# Edits to a minibinder against a BLUF domain-containing protein

The target is a BLUF domain-containing protein from Flavobacteriales.

Target sequence: MKSLIYLSTESIPFDEDELMELSVSSKKRNKERGITGFISYKKGVFIQFLQGPENSVNQLFSTISQDRRHKVKNRMDLDFENALFPNRGMRYYGHEELGPTRFADILELLLSRLSTALSEGQIKKLVSGNIERIAIRSR

Starting binder sequence: MFKVKDEVLDELAEKYKNSDREAYYGLRVLKKSPYKSKEEFIKKMKDLDVFSPEIIDYIISKL

This is the structural model for those sequences.
């Protein structure tokens, strides 16, 4: 199993219909590929966590990186033994769903690599912990 | 030709608009077009894979 998370920023503002299409199509397409995880969107920033067969995840990330509607800023490979979102497939979180918990804001800060006070290993551990907290809420 | 009453889908959409955005978007998809039959509508609703069993049962009860 391969696990990764990335942060990207929209190149052109996504409107509500585009976000709806993203939510609906990503769930169907990733289910067919055996890929699970989440997408979070807030104020032009996407955070997406991907888990699944290595070839499927690598191929999907290549497609995502070529999509001109956004630009991938950072990617982090992660070490999870099990799928964290086994029953929900690819879970979409809109503008307000994760806001109160700050889990997505913390992931944005960590993935933006703005702080030099933390090692790569420390960042990876904190990122992994926040993903697990999101997964618990998605059950 | 089969179409669920807009009032049923609109009521659910308002209830879930801020608490389950996936379901909200799925309801908008269901609302967009007529279906050939009740069975086709139910299949589409389940194929979207965004609705809880509770939501599915409620919608079926209104068909």
């Amino acid at each position: 199993m391969k696990s990764l998370i990335y942060l990207s920023t929209e190149s052109i503002p996504f409107d509500e219909d585009e976000l709806m299409e993203l939510s609906v199509s990503s769930k169907k397409r990733n289910k067919e590929r055996g890929i699970t995880g989440f997408i979070s969107y807030k104020k032009g920033v996407f955070i997406q966590f991907l888990q699944g067969p290595e070839n499927s995840v690598n191929q999907l990330f290549s497609t995502i990186s070529q999509d001109r509607r956004h630009k991938v800023k950072n990617r982090m490979d992660l070490d999870f033994e099990n799928a964290l979102f086994p029953n929900r497939g690819m879970r979409y979180y809109g503008h307000e769903e994760l806001g109160p918990t700050r889990f997505a804001d913390i992931l944005e800060l960590l993935l933006s690599r703005l702080s030099t006070a933390l090692s790569e290993g420390q960042i990876k551990k904190l990122v992994s912990g926040n993903i697990e907290r999101i997964a618990i809420r998605s059950r | 030709m089969f179409k669920v009453k807009d009032e049923v889908l609109d009521e659910l959409a308002e209830k879930y608009k801020n608490s389950d955005r996936e379901a909200y978007y799925g309801l908008r998809v269901l609302k967009k077009s007529p279906y050939k039959s009740k069975e086709e509508f139910i299949k589409k609703m389940k194929d979207l894979d965004v609705f809880s069993p509770e939501i599915i049962d409620y919608i079926i009860s209104k068909l």

All structures and effects described here are computed, not measured, and real binding may differ.

1. Binder Ser52, a loop residue, is changed to Trp. It has no contacts to assign, because the starting design has no reliable placement on the target. The edit is predicted to strengthen binding, and this variant becomes the reference. Trp52 lies against target Arg88, Arg91 and Arg139. Its broad indole ring probably offers these arginines a surface for stacking and cation–π attraction that serine cannot provide.

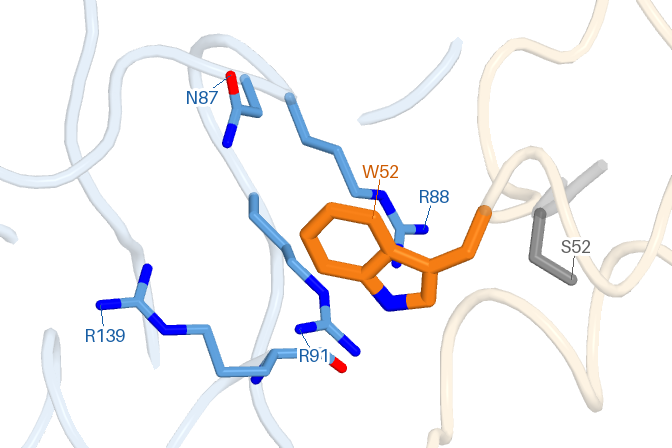
Ser52 to Trp near target Arg88, Arg91 and Arg139, with the old side chain gray, the new one orange and target residues blue. Throughout, dashed lines are the polar contacts of just the one model drawn; the text follows the consensus of the predictions, so the two can differ.

2. The binder edits are Arg28 to Lys, Leu48 to Met and Trp52 to Ser. In the reference, Arg28 in helix 2 forms a salt bridge with target Asp17, Leu48 in helix 3 grazes target Val24 and Lys27, and Trp52 meets the arginines. Predicted binding is greatly reduced, and no dependable binding mode remains. Loss of the indole is a likely cause, although the other edits may contribute.

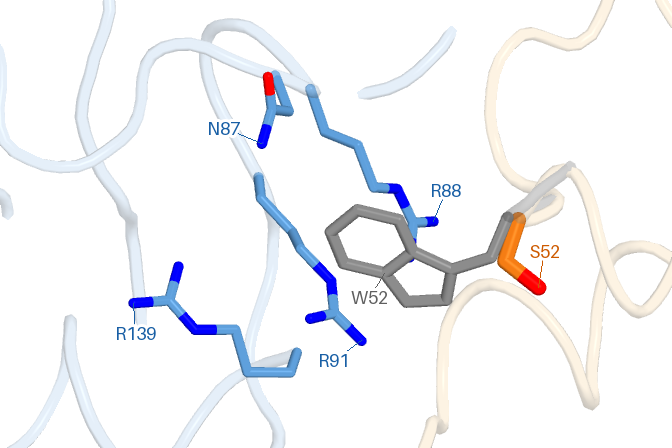
Trp52 to Ser, overlaid on the reference pose, with target Asn87, Arg88, Arg91 and Arg139.

3. Binder Tyr25 in helix 2, which rests on target Met20 and Val24, is changed to Ala. The variant is predicted to bind much more weakly, and its position on the target becomes uncertain. In this arrangement, a methyl group probably covers too little of the hydrophobic patch.

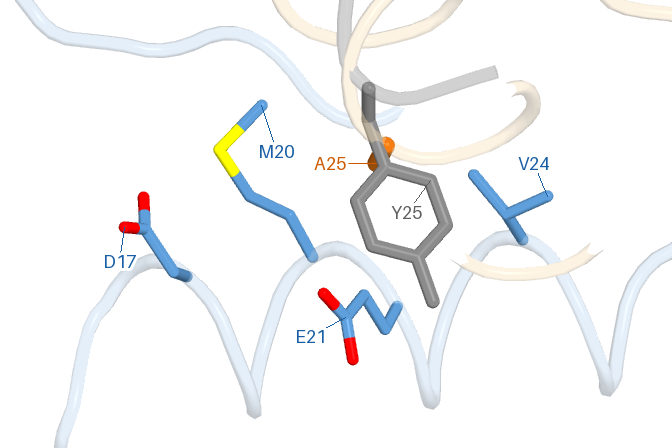
Tyr25 to Ala, with target Asp17, Met20, Glu21 and Val24.

4. This variant combines binder Arg21 to Gln, Ser33 to Asn and Pro34 to Val. Arg21 in helix 2 pairs with target Glu16, lies against target Tyr92 and Glu97, and hydrogen-bonds to the latter through its backbone. The two loop residues make no lasting target contact. Predicted binding is improved, and all three edits pass into the new reference.

Gln21 gives up the salt bridge but packs against target Gly94, Glu96 and Glu97 and hydrogen-bonds to their backbone, a role that suits a neutral amide. Asn33 and Val34 stay off the interface. Elsewhere, binder Asn18 reaches target Glu96, binder Val50 reaches target Val24, and binder Asp49 loses its salt bridge to target Lys31 while gaining contact with target Arg88. Gln21 is a plausible source of the gain, but its effect is not isolated.

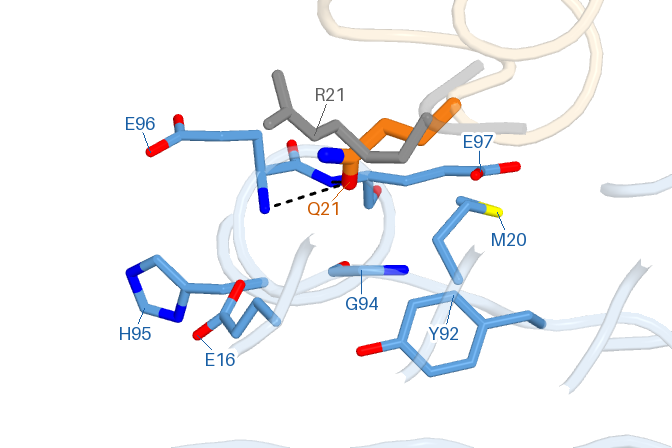
Arg21 to Gln, with target Glu16, Tyr92, Gly94, Glu96 and Glu97.

5. Binder Tyr25 to Ala is tested in the new reference, where the ring covers target Met20, Glu21 and Val24. The predicted effect is strongly negative, with no well-defined complex. This arrangement also appears to rely on the ring's packing against the target helix.

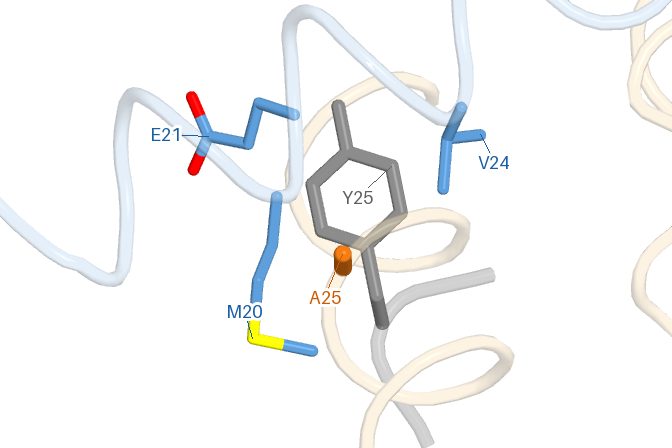
Tyr25 to Ala, with target Met20, Glu21 and Val24.

6. The binder receives Asn18 to Phe, Leu48 to Gln and Phe51 to Leu. Loop residue Asn18 contacts target Glu96, Leu48 skims target Val24 and Lys27, and loop residue Phe51 just reaches target Arg88. The combination is computed to be highly unfavorable, and the binder has no clear docking position. Leu48 and Phe51 may support the binder's own fold, since their slight target contacts explain little.

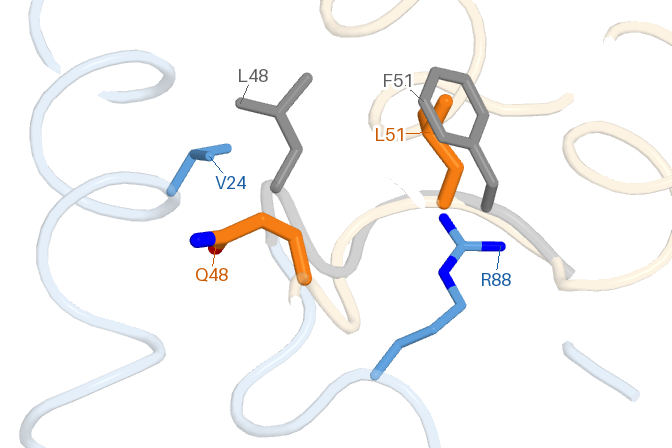
Leu48 to Gln and Phe51 to Leu, overlaid on the reference pose, with target Val24 and Arg88.

7. Binder Asp20 is changed to Glu, Arg28 to Lys and Asp49 to Trp. Loop residue Asp20 forms a salt bridge with target Arg88 but sits near the like charge of target Glu97. Arg28 now only brushes target Asp17. Asp49 in helix 3 touches target Arg88 and makes a backbone hydrogen bond to target Lys27. These edits are predicted to weaken binding sharply, leaving no reliable placement. Charge is conserved at positions 20 and 28, so altered reach there or the bulk of Trp49 may be responsible.

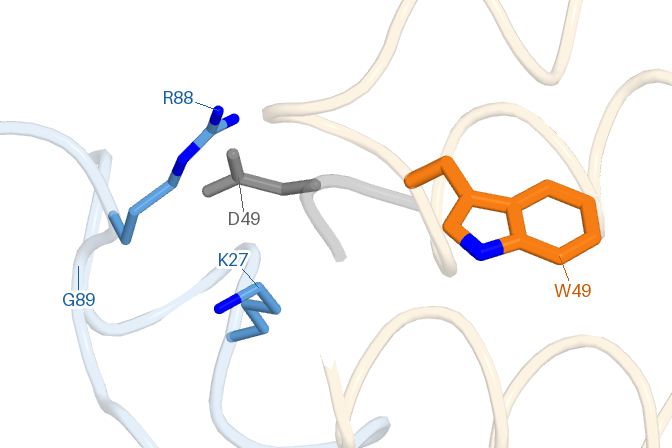
Asp49 to Trp, with target Lys27, Arg88 and Gly89.

8. Binder Asp10 in helix 1, which makes no persistent target contact, is changed to Asn. Predicted binding is reduced. Asn10 also stays clear of the target, so the contacts do not explain the result.

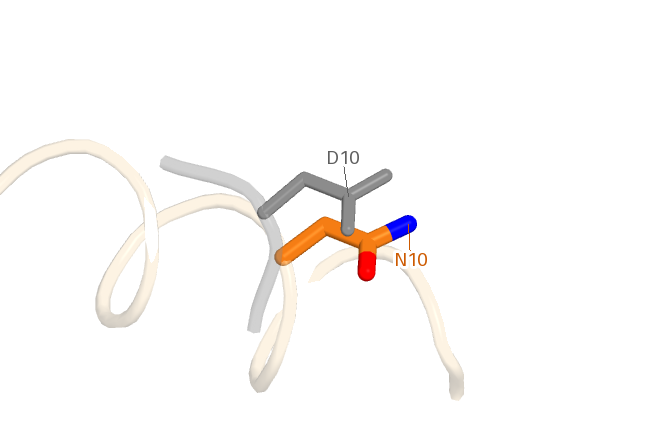
Asp10 to Asn, with no target residue close enough to be drawn.

9. The binder edits are Gln21 to Arg, Arg28 to Met and Leu48 to His. Gln21 hydrogen-bonds to the target backbone at Gly94, Glu96 and Glu97, while Arg28 and Leu48 lightly touch the target helix. The variant is predicted to bind far more weakly and cannot be placed with confidence. Losing the amide's hydrogen bonds may matter, as may putting a polar ring in place of leucine.

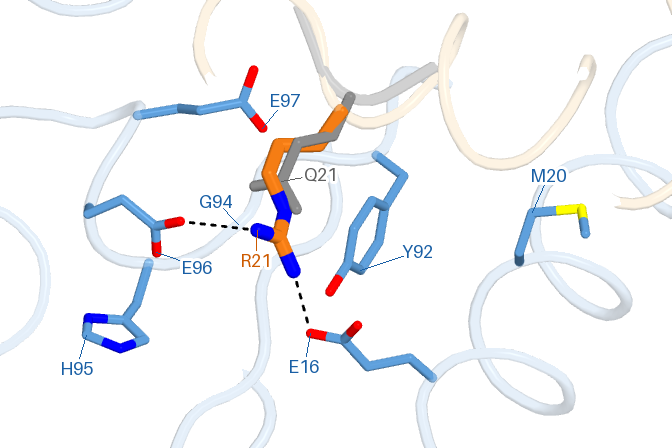
Gln21 to Arg, with target Glu16, Tyr92, Gly94, Glu96 and Glu97.

10. Binder Asp20 to Gln, Glu22 to Ile and Trp52 to Asp are made together. Asp20 pairs with target Arg88. Glu22 in helix 2 forms salt bridges with target Lys27, Arg88 and Arg91, hydrogen-bonds to the backbone of target Tyr92 and touches target Met20. Trp52 rests on target Asn87, Arg88 and Arg139. The predicted effect is severely negative, and no defined binding mode survives. The new Asp52 apparently cannot make up for removing both carboxylates and the indole from this basic patch.

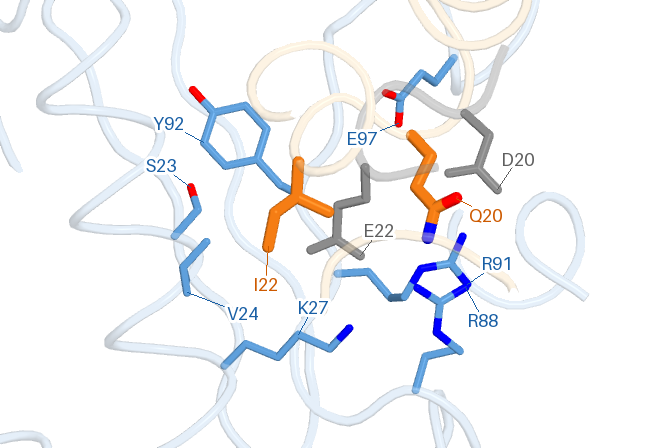
Glu22 to Ile and Asp20 to Gln, with target Lys27, Arg88, Arg91, Tyr92 and Glu97.

11. Binder Gln21, which bonds to the target backbone, is changed to Pro, and Tyr25, which covers target Met20, Glu21 and Val24, to Ala. The pair is computed to be very unfavorable, with no trustworthy placement. Ala25 alone has this effect in variant 5, so proline's share is unknown, although it lacks both the side-chain amide and a backbone NH.

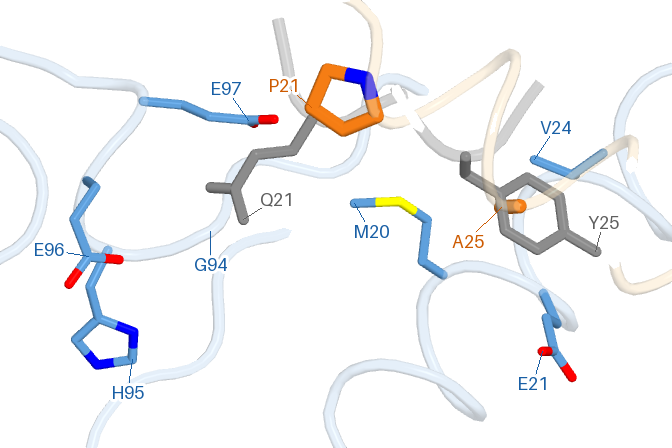
Gln21 to Pro and Tyr25 to Ala, with target Met20, Glu21, Val24, Gly94, Glu96 and Glu97.

12. Binder Gln21 to Arg and Trp52 to Ser restore two starting residues. Gln21 engages the target backbone around Glu96, and Trp52 lies on target Asn87, Arg88 and Arg139. Predicted binding is much reduced. Arg21 regains its salt bridge to target Glu16, but Ser52 makes no lasting contact. Binder Tyr25 moves from target Glu21 toward Leu19, Ser23 and Tyr92, and binder Asn18 leaves target Glu96. The retained Asn33 and Val34 thus seem insufficient to preserve the earlier gains.

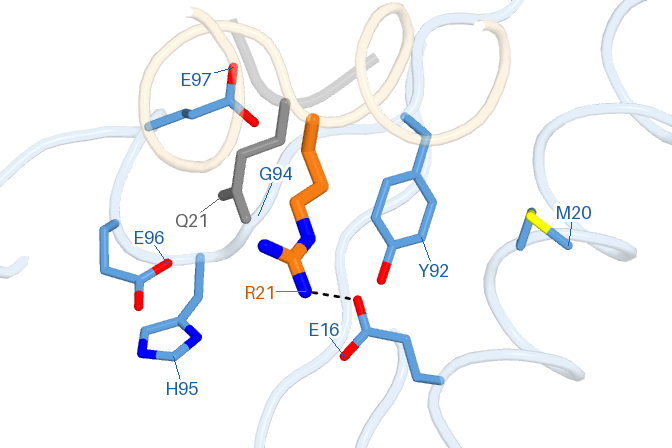
Gln21 to Arg, with target Glu16, Met20, Tyr92, Glu96 and Glu97.

13. The binder receives Gln21 to Asn, Tyr25 to Phe and Asp49 to Glu. The old residues meet, respectively, the target backbone around Glu96, the patch at target Met20 and Val24, and target Lys27 and Arg88. Together the edits are predicted to weaken binding greatly, and the complex is poorly defined. All are conservative, which suggests that exact geometry matters; Asn21, for example, may be too short to reach the target backbone.

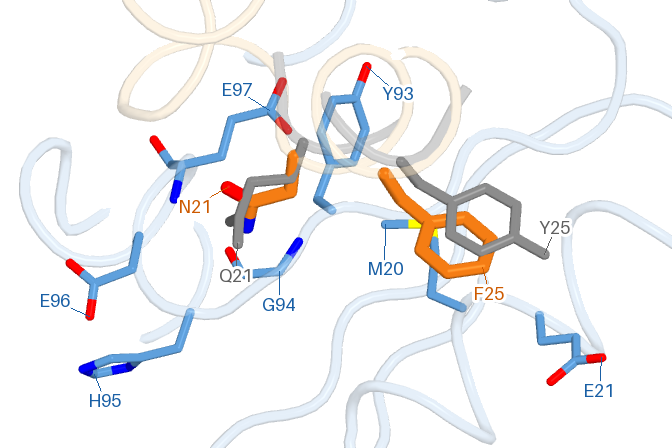
Gln21 to Asn and Tyr25 to Phe, overlaid on the reference pose, with target Met20, Glu21, Gly94, Glu96 and Glu97.

14. Binder Asp20 is changed to Leu, Gln21 to Arg and Val50 to Arg. Asp20 pairs with target Arg88, and Gln21 bonds to the target backbone. Loop residue Val50 contacts target Val24 and Lys27, and its backbone hydrogen-bonds to target Arg88. The variant is predicted to bind much more weakly, without a credible docking position. Removing an acid and adding positive charge near target Lys27 and Arg88 probably spoils the charge match.

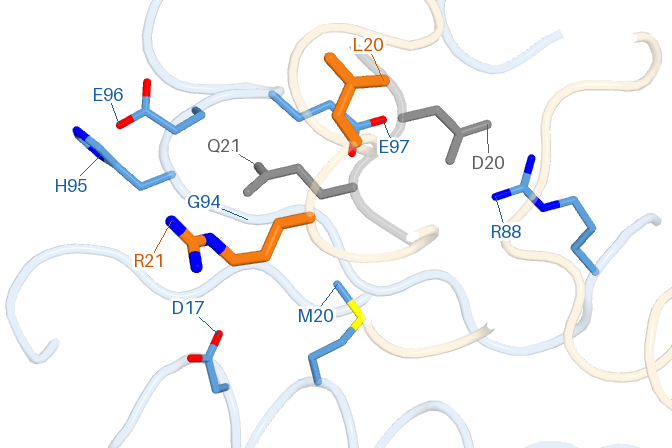
Gln21 to Arg and Asp20 to Leu, overlaid on the reference pose, with target Arg88, Gly94, Glu96 and Glu97.

15. The binder edits are Ala23 to Asn, Tyr25 to Phe and Val50 to Ile. Ala23 in helix 2 grazes target Arg88, Tyr25 covers target Met20, Glu21 and Val24, and Val50 lies against target Val24 and Lys27. The predicted effect is strongly negative.

Asn23 has no stable contact, Phe25 sits on target Leu19, Met20, Ser23 and Tyr92, and Ile50 keeps target Lys27 and Arg88 but leaves Val24. Binder Tyr24 gains a hydrogen bond to target Glu16, while binder Asp20 loses its salt bridge and binder Gln21 its bond to target Glu96. The new contacts seem not to repay these losses.

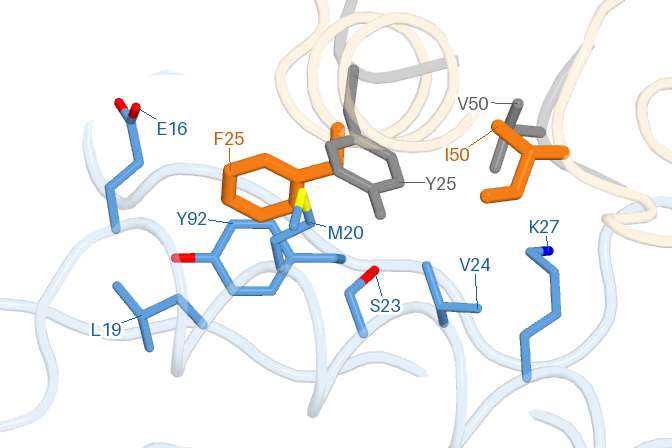
Tyr25 to Phe and Val50 to Ile, with target Leu19, Met20, Ser23, Val24, Lys27 and Tyr92.

16. Binder Trp52, which rests on target Asn87, Arg88 and Arg139, is changed to Gln. This single edit is computed to be highly unfavorable and leaves the binder's position unresolved. A flexible amide probably cannot replace the broad aromatic face against the arginines.

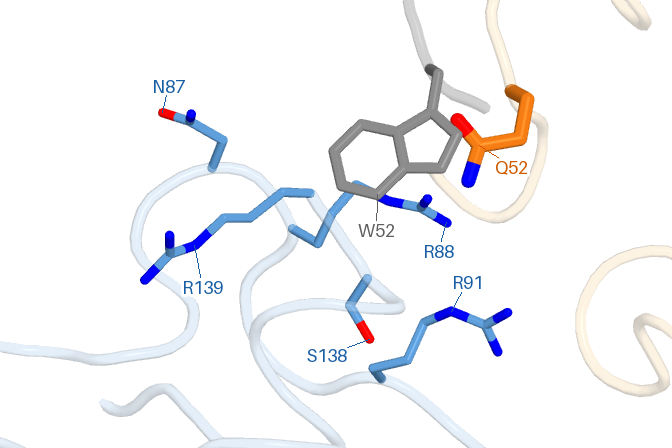
Trp52 to Gln, with target Asn87, Arg88, Arg91 and Arg139.

17. Binder Tyr25 to Ala is combined with Asp49 to Phe. Tyr25 covers target Met20, Glu21 and Val24, while Asp49 touches target Arg88 and bonds through its backbone to target Lys27. Predicted binding is improved, and both edits are kept.

The binder shifts on the target. Ala25 fits against target Met20 and Glu21, and binder Gln21, Glu22 and Arg28 gain packing on target Met20, Val24 and Asp17, respectively. Binder Asp20 escapes the like charge of target Glu97, while binder Asn18 and Gln21 leave target Glu96 and Gly94. Phe49 is the only difference from variant 5, yet it makes no sustained target contact. It may act indirectly, favoring an arrangement in which the small Ala25 lets helix 2 sit closer. Phe49 is not tested without Ala25.

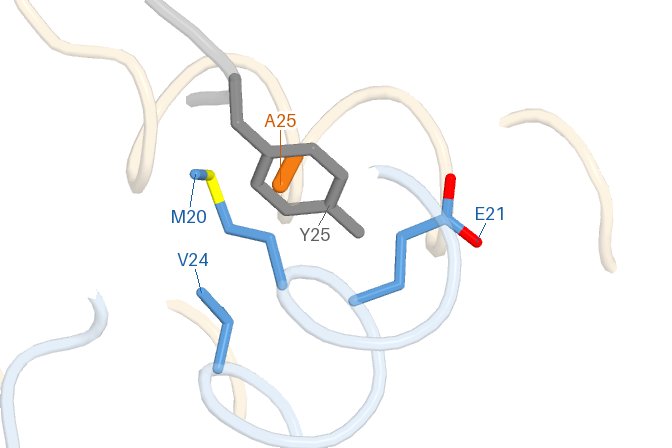
Tyr25 to Ala, with target Met20, Glu21 and Val24.

Variant 17 is the best design overall, with a confidently modelled interface and predicted binding far stronger than at the start. It carries Arg21 to Gln, Tyr25 to Ala, Ser33 to Asn, Pro34 to Val, Asp49 to Phe and Ser52 to Trp.

Final binder sequence: MFKVKDEVLDELAEKYKNSDQEAYAGLRVLKKNVYKSKEEFIKKMKDLFVFWPEIIDYIISKL

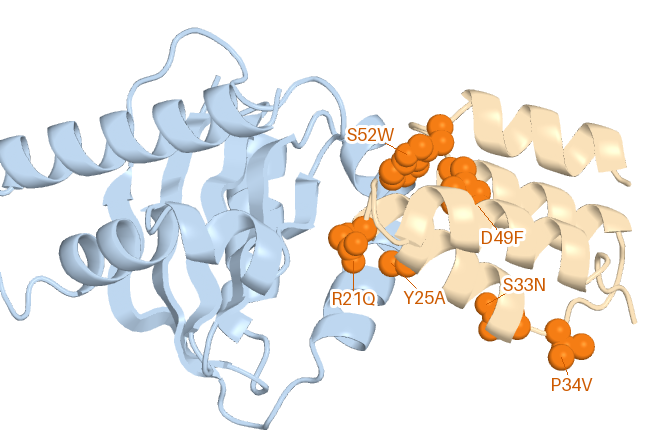
The final complex, with the target pale blue, the binder pale orange and side chains that differ from the start as orange spheres.

The predictions favor a binder that meets the target's basic patch with acids and aromatic rings. Binder Asp20 pairs with target Arg88, and binder Glu22 with target Lys27, Arg88 and Arg91. Binder Trp52, the best-supported choice, lies on target Lys27 and Arg88, while binder Phe51 covers target Lys27, Lys31 and Asn87 through Gly89.

Along the target helix, the final model favors complementary charges around compact nonpolar packing. Binder Arg28 pairs with target Asp17 and Glu21, binder Lys32 with target Glu21, and binder Asp47 with target Lys28. Binder Gln21 and Ala25 meet target Met20, binder Val29 meets target Glu21, binder Leu48 covers target Val24 and Ser25, and binder Val50 rests on target Lys27, Lys28 and Lys31. These roles are mostly inferred from contacts, not from single edits.

The predictions disfavor a small or polar residue at binder position 52 and, less certainly, loss of the acids at positions 20 and 22 or added positive charge at position 50. Position 25 depends on context: Tyr is favored alongside Asp49, and Ala only when paired with Phe49.